Designing a nanobody against a glycine cleavage system H protein

An exposed strand edge poses a double chemical problem: its backbone needs hydrogen-bond partners in precise register, while the nonpolar side chains beside it need a surface of matching shape. The target, a putative glycine cleavage system H protein from Aerococcaceae, presented such an edge next to a helix bearing both acidic and hydrophobic residues. All structures and binding changes described here came from a model's predictions, not from measurement.

Target sequence: MEKRIKNKLWITKESEQYTIGMSKELQDEIGEIGFAELAPVGKISAGSRLADLEASKMVVEIACPLSGSIVARNEETLDHPECLNEDESHKNWLVKLTAVDNQEFEACSPYEDSEKKDDNV

Starting nanobody: QVKLQESGGGLVQPGESLTLSCAVSVRVDHISDLGWYRQAPGKQREMVASIIDDYIKMYLDSVKGRFTVSRDNTKNTVKLQMNSLKPEDTAIYYCNAILNRRGRKYEYWGQGTQVTVSS

Co-folded model of the target and the binder:
Amino acid sequence: MEKRIKNKLWITKESEQYTIGMSKELQDEIGEIGFAELAPVGKISAGSRLADLEASKMVVEIACPLSGSIVARNEETLDHPECLNEDESHKNWLVKLTAVDNQEFEACSPYEDSEKKDDNV
Amino acid sequence: QVKLQESGGGLVQPGESLTLSCAVSVRVDHISDLGWYRQAPGKQREMVASIIDDYIKMYLDSVKGRFTVSRDNTKNTVKLQMNSLKPEDTAIYYCNAILNRRGRKYEYWGQGTQVTVSS
């Protein structure tokens, strides 16, 4: 399964469905999440509000990295928003999209998770 | 090196608006994390608002809905629009930039601009 990153959100594609979730870098930056509000099911444009998160004294607005149609949301976030801080992608996902222009997905960077790369660049 | 220069501070009445601007010496689209911190007398410096990769905006809880952070890649600036200002917003406001280069973070600060909201 090919994994990409944009806006500090990981993105995976399976068939015609795209899943968007929390990258490790974003999780580390915002800390423990106590509330999440996800965009409603339906049409969404790249750059539009995807999620509002609340941690400690901080509120985070996340824009959607892709245009498409939201067909599923991680409903666990309603009662257990801390799932978005977990390592597993099946826990820290936000939404699933269809009707995405695959060129937008292919333009996203390859995702390098958690592992620190050699600094010899 | 990155240099940051704030402008737009001043003395205003409660309920008025100000726009802070920060000129950045390198292209802002080469900087992932840009933001604003403030420090009032006798208090710790606190993050007010930041914009990460143009798409993630973070706000201090007490300013959400009143303040808006944005970046203008054409003018090489980051801005803080401050509406409905309150005396509690009185502080020195600092521009901050973080460059992430494969395992290394480089953090830069401006000199600050004073915002005073009369009591």
């Amino acid at each position: 399964m090919e994994k990409r990153i944009k806006n500090k959100l990981w993105i995976t594609k399976e068939s015609e469905q795209y899943t968007i979730g929390m990258s490790k870098e974003l999780q580390d930056e915002i800390g423990e999440i106590g509330f999440a509000e996800l965009a409603p099911v339906g049409k969404i444009s790249a750059g539009s509000r995807l999620a509002d998160l609340e941690a400690s004294k901080m509120v985070v607005e996340i824009a959607c990295p892709l245009s498409g149609s939201i067909v599923a949301r991680n409903e666990e976030t309603l009662d257990h928003p801390e799932c978005l801080n977990e390592d597993e992608s099946h826990k820290n996902w936000l939404v699933k999209l269809t009707a995405v222009d695959n060129q937008e997905f292919e333009a996203c960077s390859p995702y390098e998770d958690s592992e620190k790369k050699d600094d010899n660049v | 090196q990155v240099k940051l220069q704030e402008s737009g501070g001043g003395l205003v009445q409660p309920g008025e608006s100000l726009t802070l601007s920060c000129a950045v010496s390198v292209r802002v689209d080469h900087i992932s994390d840009l933001g604003w911190y403030r420090q009032a007398p006798g208090k710790q410096r606190e993050m007010v608002a930041s914009i990460i990769d143009d798409y993630i905006k973070m706000y201090l809880d007490s300013v959400k809905g009143r303040f808006t952070v944005s970046r203008d890649n054409t003018k090489n600036t980051v801005k803080l629009q401050m509406n409905s200002l309150k005396p509690e917003d009185t502080a020195i406001y600092y521009c901050n930039a973080i460059l992430n280069r494969r395992g290394r973070k480089y953090e830069y600060w401006g000199q600050g601009t004073q915002v005073t909201v009369s009591s």

Residues were numbered sequentially along each chain, not by an antibody scheme. At the start, binder Y55, K57 and Y59 in CDR2 and framework D61 formed backbone hydrogen bonds with target A63, E61, V59 and K57, respectively. Binder I56 rested on target L26, binder M58 covered target I30, M58 and V60, and binder D33 formed a salt bridge with target K8. Each binder mutant was built on, and compared with, the current lead, initially this starting design.

1. K57->L in CDR2 with G103->S in CDR3 left predicted affinity about the same, and neither was kept. Leucine preserved the backbone hydrogen bond to target E61 and also leaned against that residue, while S103 only grazed target D118. The lysine's positive charge therefore seemed dispensable, even opposite a glutamate.

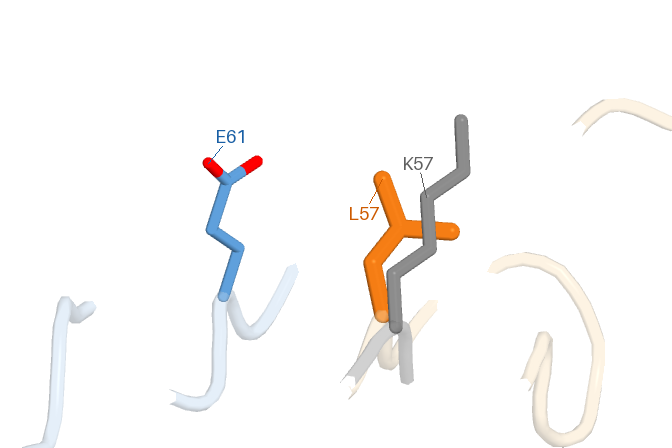
K57->L is shown beside target E61, with the old side chain gray, the new one orange and the target blue. Here and below, any dashes link polar atoms that lie close in one sampled model; the text follows the consensus of the predictions, so the two can differ.

2. R102->M in CDR3 came out level in the prediction and was set aside. Neither side chain held a lasting contact with the target. Elsewhere, binder I52, Y55 and M58 lost their packing against target K8, A63 and I30, respectively, at no evident cost.

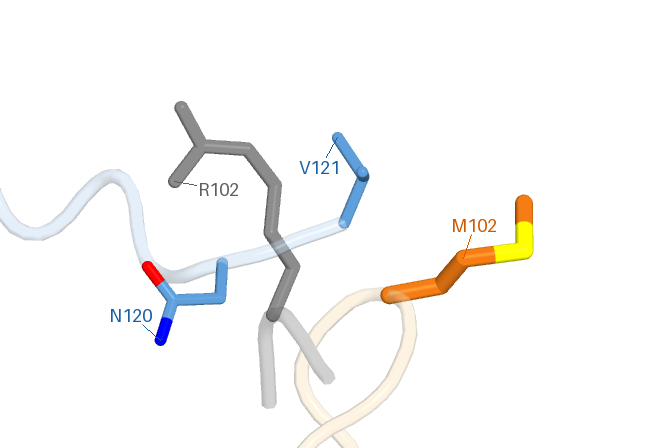
R102->M is shown with target N120 and V121, the old binder overlaid on the new pose.

3. Y55->R in CDR2 lowered predicted affinity. Tyrosine had lain against target N7 and A63, with a backbone hydrogen bond to A63, but the mutant could not be placed reliably. A long, charged side chain may have suited this end of the strand poorly.

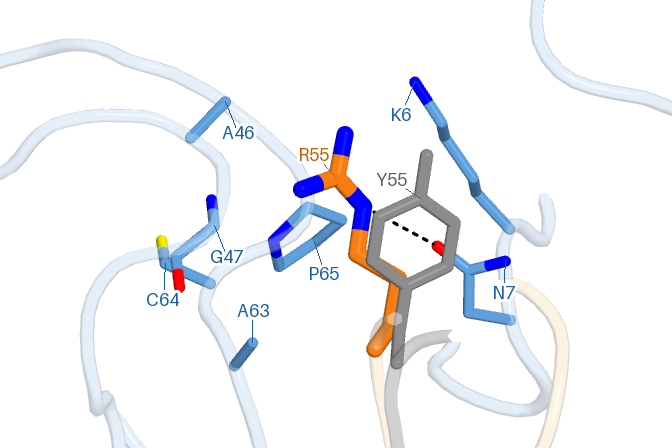
Y55->R is shown among target residues including N7, G47 and A63.

4. Y55->Q with Y59->I, both in CDR2, came out behind in the prediction. The tyrosines had paired through their backbones with target A63 and V59, and packed against target N7, A63 and E61. With the mutant's binding geometry uncertain, the loss could not be traced to either mutation.

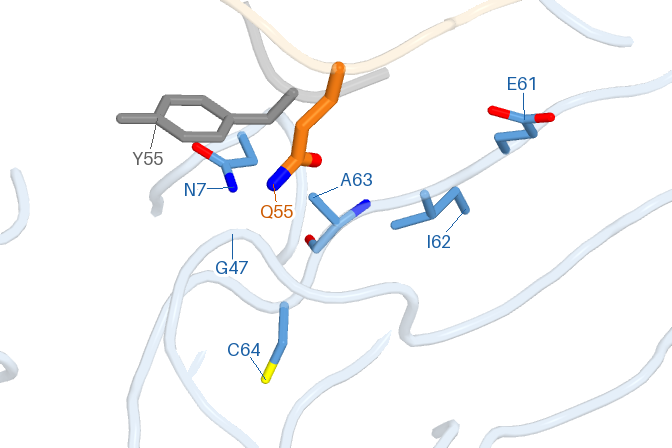
Y55->Q is overlaid on the earlier design's pose near target N7, G47 and A63.

5. For D33->E in CDR1 with I56->K in CDR2, predicted affinity was lower. No dependable pose emerged. Lysine may have put a charge where isoleucine had met the nonpolar target L26, or the longer acid may have disturbed the salt bridge to target K8, which already lay near the negative target E29.

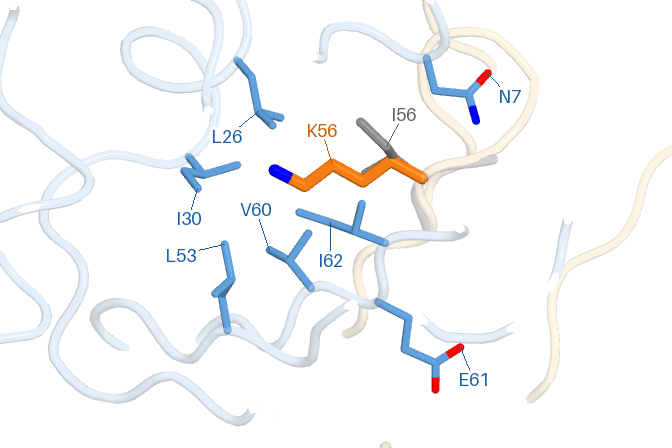
I56->K is overlaid on the earlier design's pose near target L26, V60 and I62.

6. M58->I in CDR2 came out ahead in the prediction and became the current lead. Isoleucine touched the same target residues as methionine, I30, M58 and V60, so new partners did not explain the gain. Its stiffer, beta-branched side chain plausibly fitted this hydrophobic patch better and favored an extended backbone.

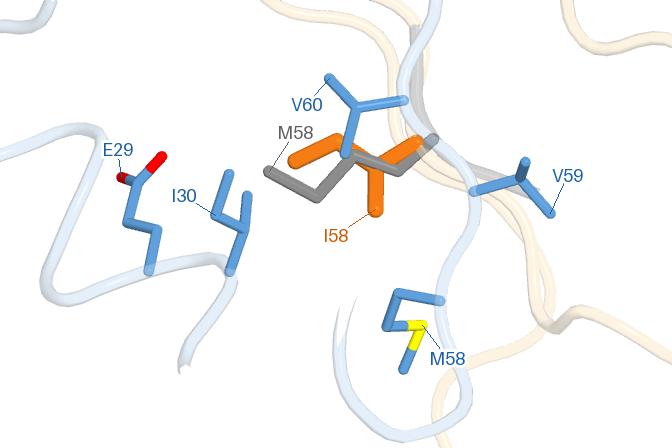
M58->I is shown with target residues including I30, M58 and V60.

7. Y55->A in CDR2 with R101->K in CDR3 raised predicted affinity, and both were carried forward. Alanine gave up the ring's packing against target G47 and A63, but kept the contact with target N7 and the backbone bond to A63. Binder I56 now reached N7 too. Binder position 101 had no steady contact before or after, making the smaller residue at 55 the likelier, though unproven, cause.

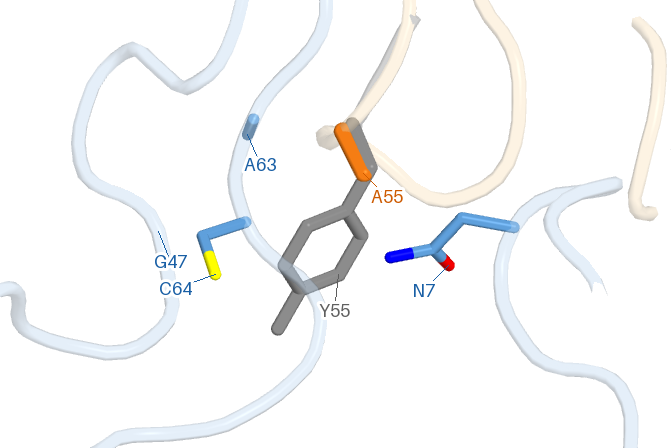
Y55->A is shown with target N7, G47, A63 and C64.

8. N100->Y with K105->I, both in CDR3, made no real difference to the prediction, so the current lead stood. Binder position 100 went from brushing target E25 to brushing target K8 and E29. Isoleucine gave up the lysine's salt bridge to E25, suggesting that the bridge contributed little or that tyrosine compensated.

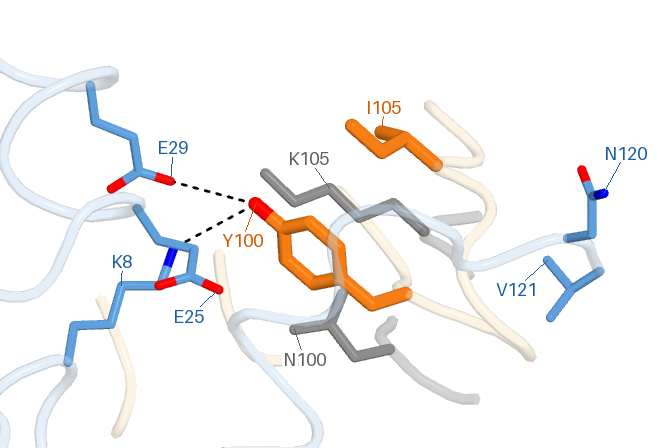
N100->Y and K105->I are shown with target residues including K8, E25 and E29.

9. I56->L in CDR2 with R104->D in CDR3 fell behind in the prediction. Isoleucine had touched target N7 and I62, whereas leucine met target L26, V60 and I62, so broader hydrophobic contact did not guarantee a gain. Binder position 104 never engaged the target steadily, although its charge reversal could have mattered indirectly.

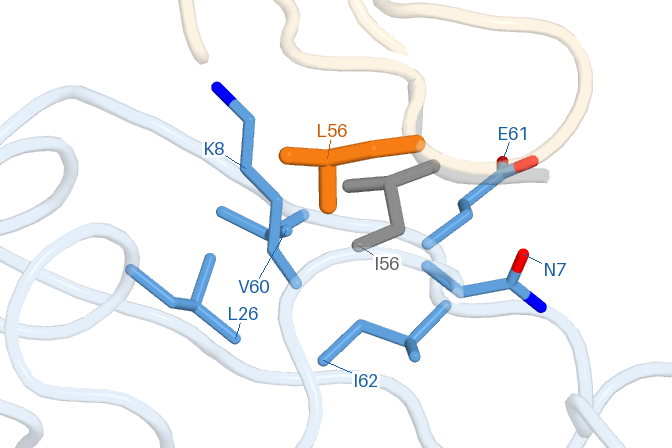
I56->L is shown among target residues including N7, L26, V60 and I62.

10. With I56->V and I58->Q in CDR2, predicted affinity was far lower. The pose shifted, and the shorter valine only skimmed the target, including its former packing partners N7 and I62. Polar glutamine retained target V60 but lost target I30 and M58. Binder L60 picked up target M58, while binder D61 stopped packing against target K57. Poorer coverage of the hydrophobic patch was a likely cause.

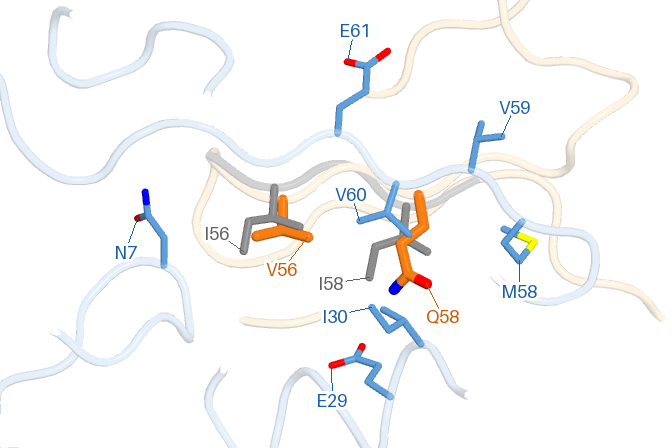
I56->V and I58->Q are shown with target residues including N7, I30, M58 and V60.

11. Y59->R in CDR2 roughly tied with the current lead in the prediction and was not retained. The backbone bond to target V59 survived, consistent with a role that depended little on the side chain. Binder L60 gained contact with target M58, while binder K64 lost a salt bridge to target E61.

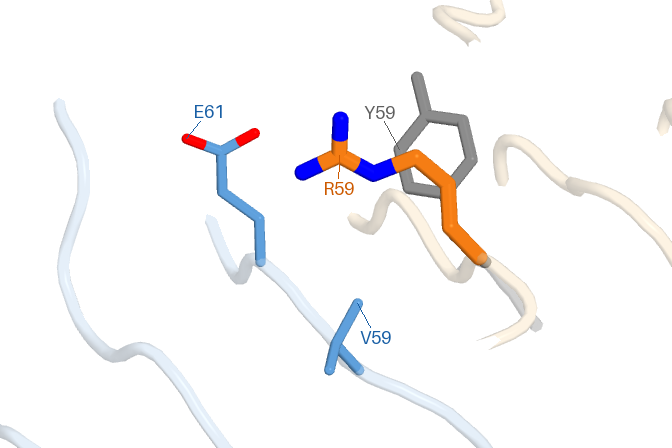
Y59->R is shown beside target V59 and E61.

12. A55->F with I56->L, both in CDR2, came out behind in the prediction. Phenylalanine kept alanine's interactions and added packing against target K6, G47 and A63. Leucine stayed on target I62 but traded target N7 for K8, L26 and V60. The wider contacts did not explain the loss, though it agreed with earlier hints favoring alanine at 55 and isoleucine at 56.

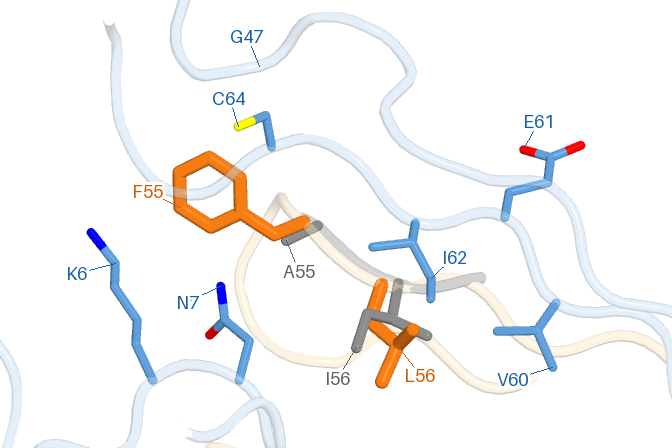
A55->F and I56->L are shown with target residues including K6, N7, G47 and I62.

13. K57->I with I58->Y, both in CDR2, gave lower predicted affinity. Binder I57 maintained the backbone bond to target E61, and tyrosine still covered target I30, M58 and V60 while adding a hydrogen bond to target E29. However, target K8 lost its salt bridge with binder D33 and its packing with binder I52, meeting binder I56 instead, and binder M47 left target M58. Accommodating the ring may have disrupted these neighbors.

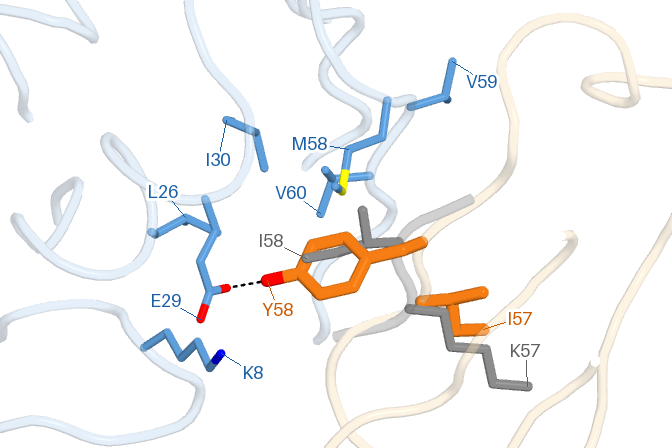
K57->I and I58->Y are shown with target residues including K8, E29, I30 and V60.

14. K57->I with Y59->M, both in CDR2, moved ahead in the prediction, making this mutant the current lead. The backbone bonds to target E61 and V59 persisted. In the adjoining framework, binder L60 gained packing against target M58, and binder D61 shifted its packing from target K57 to V59. The strand may have settled more favorably, but neither mutation was tested alone.

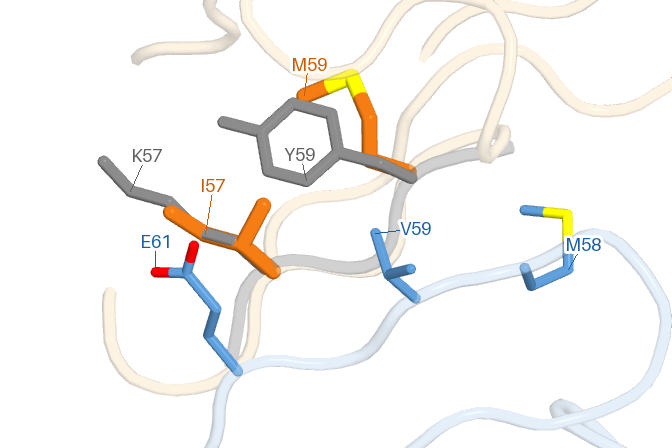
K57->I and Y59->M are shown with target M58, V59 and E61.

15. A55->V in CDR2 with K105->R in CDR3 came out far behind in the prediction. Valine kept alanine's interactions and added packing against target A63, while arginine lost the lysine's packing and salt bridge with target E25. Because mutant 8 had tolerated losing that bridge, branching at 55 was a reasonable suspect, but the contacts did not account for so large a drop.

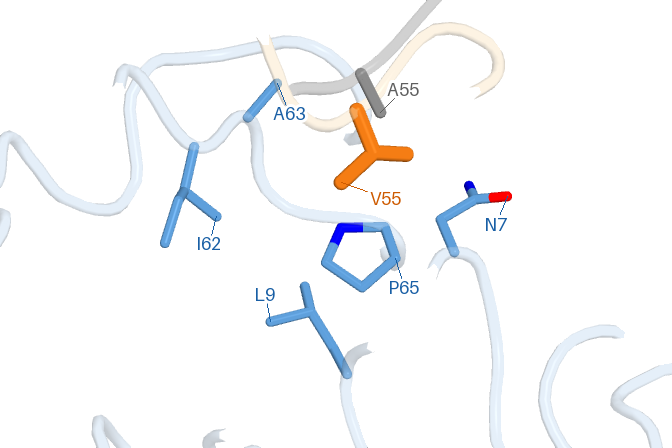
A55->V is shown among target residues including N7, I62 and A63.

16. After I58->F in CDR2 and K105->P in CDR3, predicted affinity was much lower, and the current lead stayed. Isoleucine had covered target I30, M58 and V60, and lysine had paired with target E25, but the mutant had no trustworthy placement. The ring may have been too bulky, or proline may have distorted CDR3.

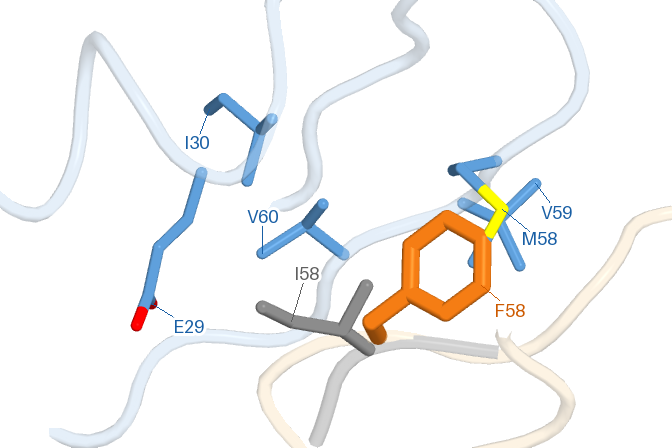
I58->F is overlaid on the earlier design's pose near target I30, M58 and V60.

The best design overall was mutant 14, carrying Y55->A, K57->I, M58->I, Y59->M and R101->K. Its predicted affinity was far higher than that of the start, and its interface was modelled with moderate confidence.

Final nanobody: QVKLQESGGGLVQPGESLTLSCAVSVRVDHISDLGWYRQAPGKQREMVASIIDDAIIIMLDSVKGRFTVSRDNTKNTVKLQMNSLKPEDTAIYYCNAILNKRGRKYEYWGQGTQVTVSS

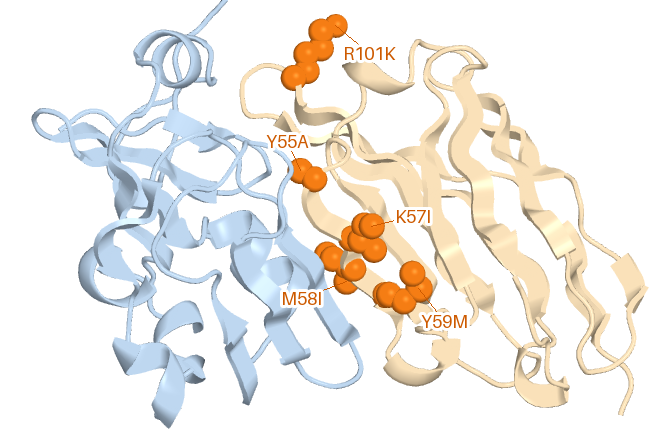
The final complex is shown with the target pale blue, the binder pale orange and the side chains that differ from the start as orange spheres.

The predictions favored a binder that paired with the target's strand edge through the backbones of binder positions 55, 57, 59 and 61. Side chains at 57 and 59 had some latitude, with isoleucine and methionine the best combination tried. The clearest preference was for isoleucine at binder 58, against target I30, M58 and V60. Paired mutations also pointed to isoleucine at binder 56, against target L26 and I62, and to a small alanine at binder 55, beside target N7. Around this core, binder M47 and L60 covered target M58, binder D33 and I52 engaged target K8, and binder K105 formed a possibly dispensable salt bridge with target E25.

The predictions disfavored arginine at binder 55 and, on the evidence of double mutants, other bulky or branched residues there, charged or reshaped side chains at 56, and polar or aromatic ones at 58. Overall, they favored compact aliphatic packing along an intact paired strand over larger side chains that simply touched more of the target.